# Side-chain requirements of a minibinder against an FmdE family protein

A binder for this site on the FmdE family protein from Hyphomicrobiales must suit a chemically mixed surface. Nonpolar side chains on helices lie beside proline-containing loops with exposed backbone groups, and charges of both signs are scattered around them. Covering the nonpolar parts risks burying a polar group without a partner.

Target sequence: MRRLLVLLAVIHLSLSQVRAETAQDWATLGARVHGGYGAFIPLGVKIGLDAREKLKAGPRELSVLYFDNPKAPCACFADGIAIATVASPGQRSLVMASEQAPDMAAAVIVIRPRKGGPGLKYTIPMASLPRLAEINKRVQDPVVRHDAVMKMDGLFAVTAAD

Starting 66-residue minibinder: MTLEDVIILLELLLQRDQRDYSPEEADRRIAAAIEEALAENPEYAGKKDEIEERMRDFRDNGKYEV

All structures and binding changes described here are computed, not measured in the laboratory. Each variant is made from, and compared with, the working design, meaning the best one so far. Mutations are always in the binder.

## Arg19 to Gln

Changing Arg19 to Gln in helix 1 leaves predicted binding about the same. The arginine only grazes target Pro73, and the glutamine has no lasting contact, so there appears to be little to lose. The starting design is retained.

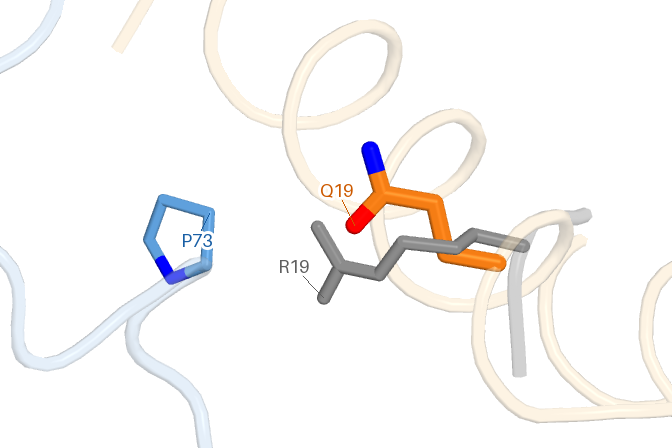
Arg19 to Gln near target Pro73, with the old side chain gray, the new one orange and target residues blue. Only one of the repeated predictions is pictured each time, with dashes for its possible hydrogen bonds; the text goes by what most predictions agree on, which may be fewer bonds.

## Arg19 to Met

Arg19 to Met is also predicted to be harmless. The nonpolar methionine finds no stable partner either, although binder Leu13 now rests against target Lys71. Position 19 seems peripheral, and arginine stays.

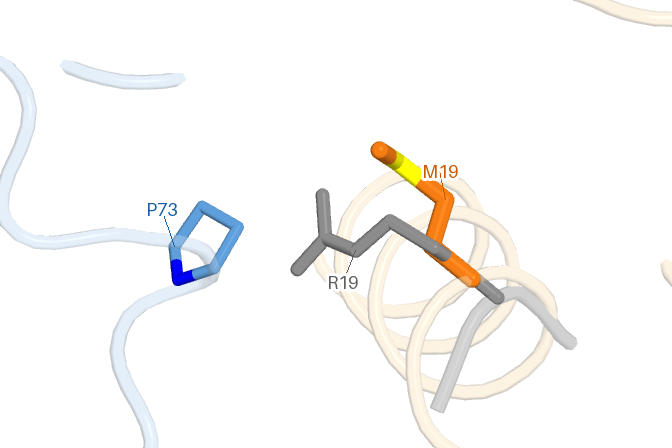
Arg19 to Met, shown with target Pro73.

## Val66 to Asp

At the binder's C-terminus, Val66 to Asp makes no appreciable difference to the calculation. Aspartate keeps the backbone hydrogen bond to target His34 but gives up valine's packing against target Phe40, Cys74 and Cys76. Binder Leu13 gains contact with target Pro73, which may compensate. The mutation is not adopted.

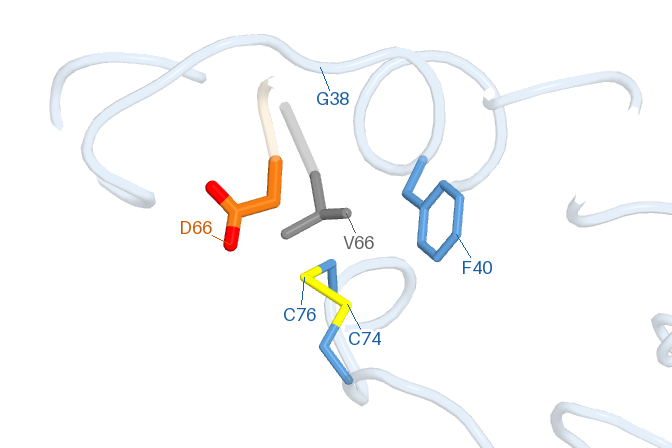
Val66 to Asp beside target Gly38, Phe40, Cys74 and Cys76.

## Leu12 to Val

Leu12 to Val, in helix 1, gives a poorer predicted binder. Leucine lies against target Pro73 and Ala133, bridging a loop and a helix, whereas the variant cannot be placed reliably on the target. The shorter, beta-branched valine may be unable to span that gap. Leucine stays.

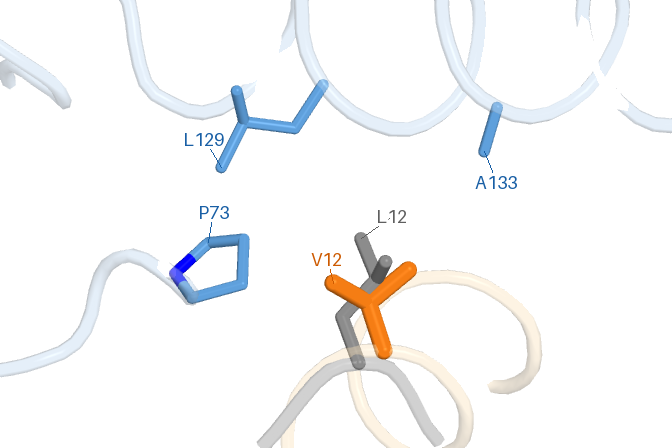
Leu12 to Val among target Pro73, Leu129 and Ala133.

## Ile8 to Thr

Predicted binding holds steady with Ile8 to Thr in helix 1. Isoleucine touches target Pro130 and Glu134, and the smaller threonine reaches only Pro130. An unfavorable approach of binder Glu4 to target Glu134 also disappears, perhaps offsetting the lost packing. The working design is unchanged.

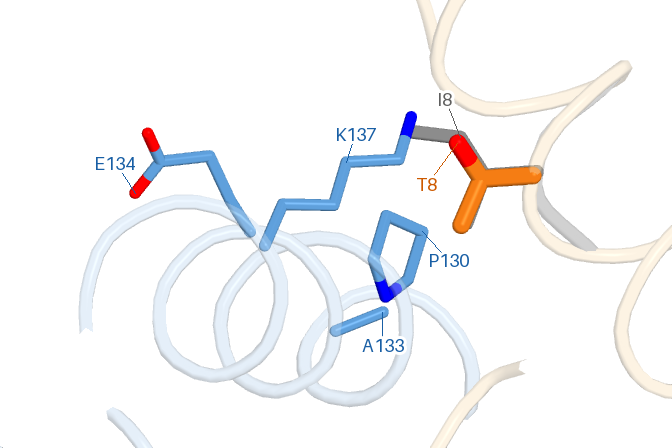
Ile8 to Thr with target Pro130, Ala133, Glu134 and Lys137.

## Asp5 to Ser

Asp5 to Ser, near the start of helix 1, is neutral by the score. Both side chains sit against target Pro130, a contact that apparently needs no negative charge. Aspartate is retained.

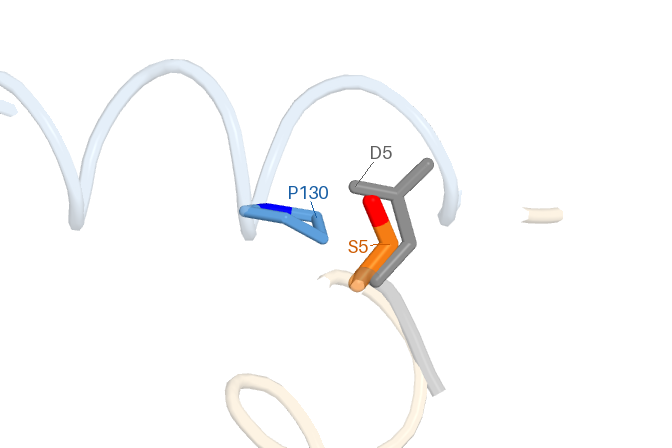
Asp5 to Ser next to target Pro130.

## Tyr64 to Glu

The calculation is indifferent to Tyr64 to Glu in the C-terminal loop. Tyrosine's packing on target Ala133 and Lys137 gives way to a salt bridge with Lys137, which binder Glu11 also joins. Binder Val66 shifts its backbone hydrogen bond from target His34 to Gly38. These exchanges seem to balance, and the mutation is not kept.

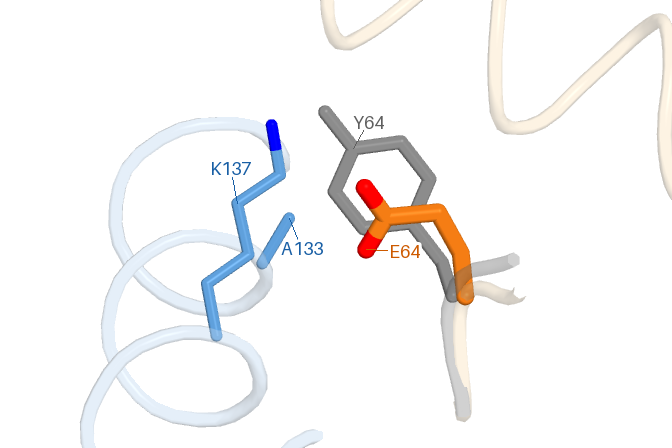
Tyr64 to Glu beside target Ala133 and Lys137.

## Asp5 to Ile and Arg16 to Phe

Combining Asp5 to Ile with Arg16 to Phe, both in helix 1, is strongly disfavored by the calculation. No dependable binding arrangement emerges. In the working design, Asp5 touches target Pro130, while Arg16 lies on target Pro73 and hydrogen-bonds to the backbone of Pro70 and Ala72. A phenylalanine side chain cannot supply those bonds, a plausible cause, although the two mutations are not separated. Both are discarded.

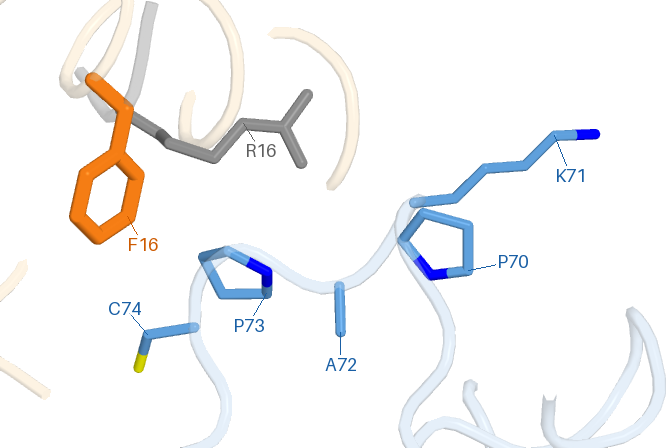
Arg16 to Phe against the target loop of Pro70, Lys71, Ala72, Pro73 and Cys74.

## Leu12 to Phe and Asp17 to Leu

With Leu12 to Phe and Asp17 to Leu in helix 1, predicted binding is stronger. Phe12 keeps leucine's contacts with target Pro73 and Ala133 and adds Phe40 and Leu129, while position 17 has no consistent contact before or after. Binder Arg16 gains a salt bridge to target Asp68 and a hydrogen bond to the Asn69 backbone, and binder Leu13 meets target Lys71. Binder Met1 and Ile8 lose some packing.

Fuller coverage of the nonpolar patch by the ring is a reasonable explanation, but Leu17 could contribute indirectly. Both mutations enter the working design.

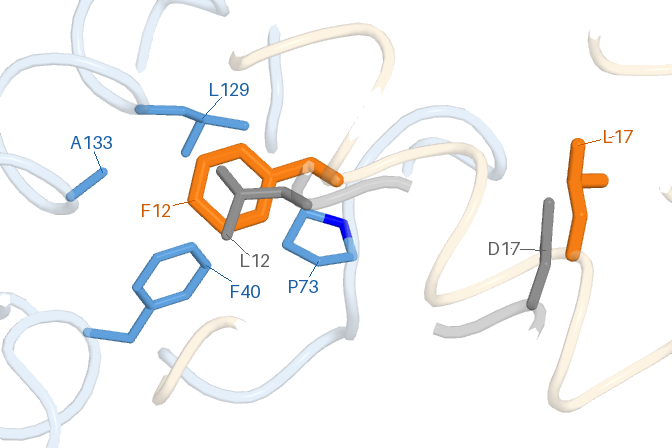
Leu12 to Phe and Asp17 to Leu, with target Phe40, Pro73, Leu129 and Ala133.

## Leu13 to His

Leu13 to His, also in helix 1, is favored by the calculation. Histidine rests on target Lys71 just as leucine does, so the contacts do not account for the gain. A polar ring may be more comfortable beside a charged side chain. His13 is carried forward.

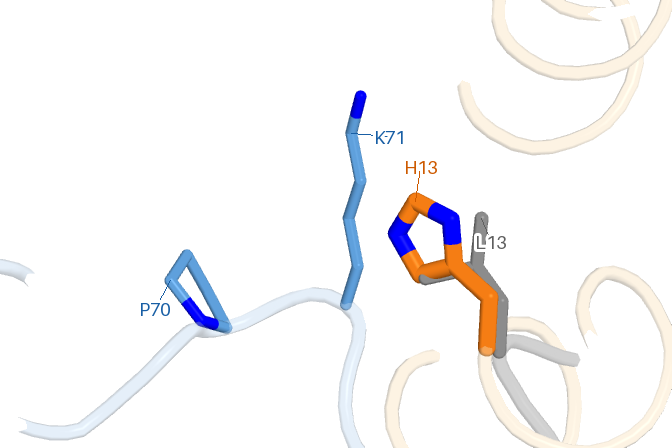
Leu13 to His near target Pro70 and Lys71.

## Glu65 to Trp

In the C-terminal loop, Glu65 to Trp is predicted to be harmful. Tryptophan preserves the backbone hydrogen bond to target Asn136 but loses glutamate's salt bridge with target Arg145 and its packing on Gly38. New contact between binder Tyr64 and target Lys137 apparently cannot replace the charge pair. Glutamate stays.

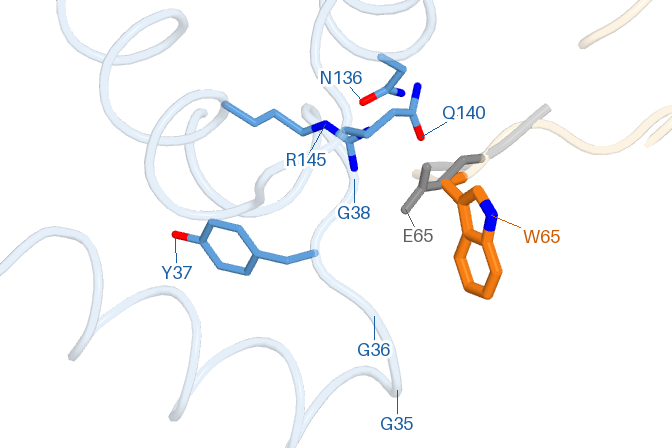
Glu65 to Trp with target Gly35, Gly36, Tyr37, Gly38, Asn136, Gln140 and Arg145.

## Tyr64 to Arg

Tyr64 to Arg yields a better predicted binder. Tyrosine lies against target Ala133, which arginine merely brushes, while binder Arg16 gains packing on target Ala72. Any benefit may be indirect, since the contacts at this loop position offer no explanation. Arg64 joins the working design.

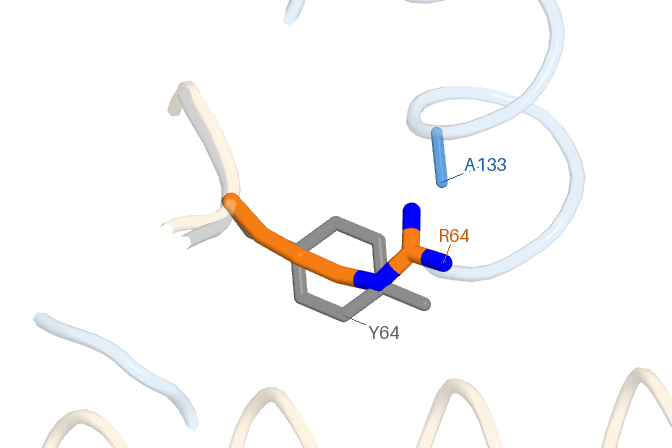
Tyr64 to Arg beside target Ala133.

## Phe12 to Leu and Val66 to Phe

The variant pairing Phe12 to Leu with Val66 to Phe is inferior by the score. In helix 1, leucine keeps target Pro73 and Leu129 but loses Phe40 and Ala133. At the terminus, phenylalanine covers the same target residues as valine (Phe40, Pro73, Cys74 and Cys76) without the backbone hydrogen bond to Phe40.

Binder His13 gains a hydrogen bond to the target Pro70 backbone, while binder Arg16 and Glu65 each lose some packing. Either mutation could be responsible for the decline, and neither is kept.

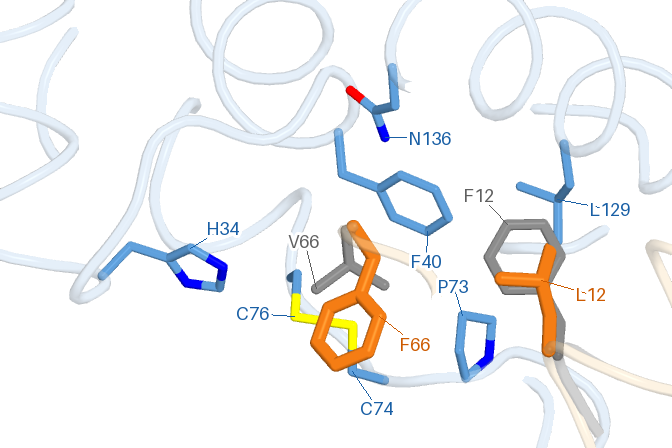
Val66 to Phe and Phe12 to Leu, with target His34, Phe40, Pro73, Cys74, Cys76, Leu129 and Asn136.

## Glu36 to Arg and Glu65 to Arg

Predicted binding is far weaker with Glu36 to Arg in helix 2 and Glu65 to Arg in the terminal loop. The glutamates form salt bridges with target Lys71 and Arg145, respectively, and each arginine instead faces a charge of its own sign. Position 36 no longer presents an acid to target Asp103, and position 65 keeps its backbone bond to target Asn136. Repulsion probably outweighs these features, though each mutation's share is unknown. Both glutamates stay.

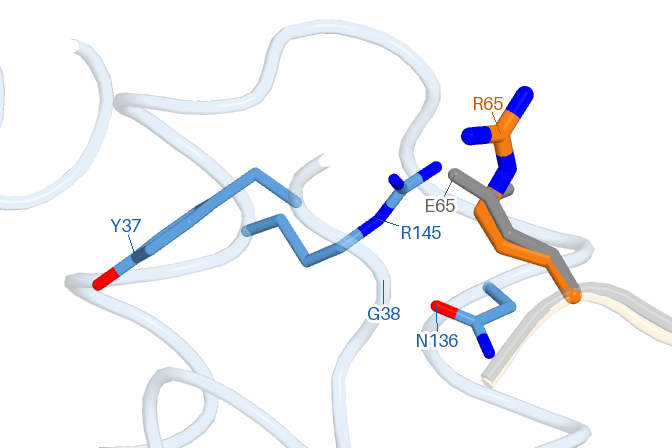
Glu65 to Arg near target Tyr37, Gly38, Asn136 and Arg145.

## Arg16 to Tyr

The single mutation Arg16 to Tyr gives a much poorer predicted binder. From helix 1, arginine pairs with target Asp68, hydrogen-bonds to the backbone of Asn69 and Ala72, and lies along Pro70, Ala72 and Pro73. Tyrosine only packs against target Pro73 and Cys74, and binder Leu9 loses target Met126. A new bond from binder Glu65 to the target Gly38 backbone does not rescue the variant.

The loop seems to need arginine's positive charge and multiple hydrogen-bond donors, so it is retained.

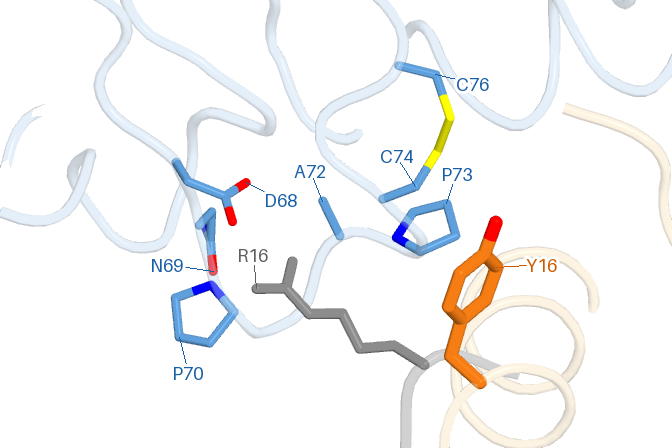
Arg16 to Tyr with target Asp68, Asn69, Pro70, Ala72, Pro73, Cys74 and Cys76.

## Gln15 to Phe and Arg16 to Ala

Gln15 to Phe together with Arg16 to Ala, neighbors in helix 1, is heavily disfavored by the calculation. Phe15 makes fuller contact with target Pro73 than glutamine does, but Ala16 touches only that proline and forms none of arginine's polar bonds. This fits the other replacements of Arg16, although an effect of Phe15 cannot be excluded. The pair is dropped.

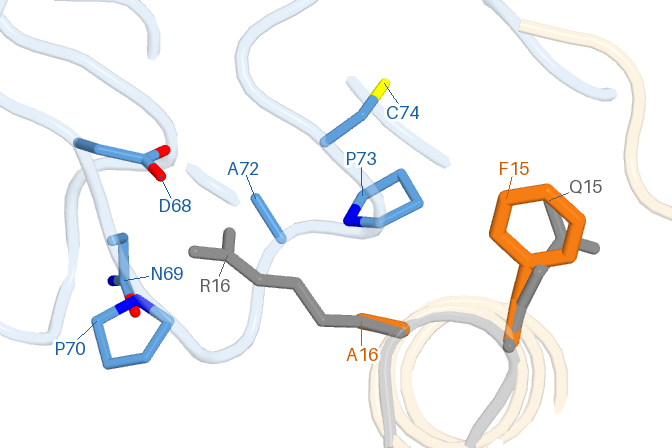
Arg16 to Ala and Gln15 to Phe beside target Asp68, Asn69, Pro70, Ala72, Pro73 and Cys74.

## Val66 to His

Val66 to His weakens predicted binding. The terminal histidine keeps valine's backbone hydrogen bond to target Phe40 and its packing on Phe40, Pro73, Cys74 and Cys76, leaving no obvious cause. Because the small, charged aspartate is tolerated in the starting design, ring bulk is a likelier problem than polarity. Valine stays.

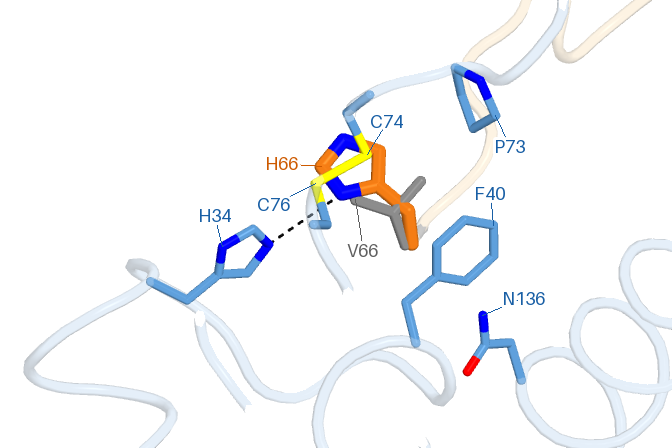
Val66 to His among target His34, Phe40, Pro73, Cys74, Cys76 and Asn136.

## Ile8 to Leu

Ile8 to Leu in helix 1 is inferior by the score. Leucine adds target Ala133 to the existing Pro130 contact, but binder Arg16 loses its packing on target Ala72. With threonine tolerated earlier, a beta-branched shape may seat this helix better, though that remains an inference. Isoleucine is kept.

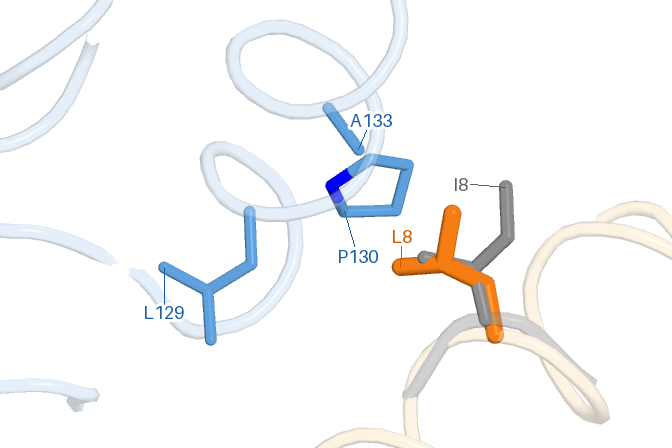
Ile8 to Leu with target Leu129, Pro130 and Ala133.

## The final design and what the target asks of a binder

The best design overall carries Leu12 to Phe, Leu13 to His, Asp17 to Leu and Tyr64 to Arg. It is a far better predicted binder than the starting design, and its interface is modelled with confidence.

Final sequence: MTLEDVIILLEFHLQRLQRDYSPEEADRRIAAAIEEALAENPEYAGKKDEIEERMRDFRDNGKREV

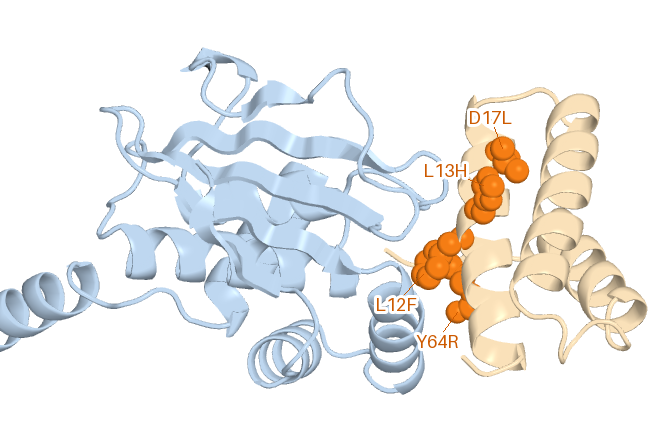
The whole final complex, with the target pale blue, the binder pale orange and side chains that differ from the start as orange spheres.

The predictions favor an interface built on binder positions 12 and 16. Position 12 suits a large hydrophobic side chain, with phenylalanine spanning target Phe40, Pro73, Leu129 and Ala133. Position 16 calls for arginine, which engages target Asp68 and the adjoining loop backbone. Binder Asp5, Ile8 and Leu9 extend the contact around target Pro130.

Around this core, the calculation prefers Glu65 opposite target Arg145 and a compact residue such as valine at position 66. Glu36 pairs with target Lys71, although it is never tested alone. His13 and Arg64 are favored for reasons the contacts leave open, while position 19 tolerates both replacements tried.

The predictions argue against replacing Arg16, shortening position 12 to valine, placing leucine at position 8 or bulky rings at positions 65 and 66, and setting positive charges opposite target Lys71 and Arg145.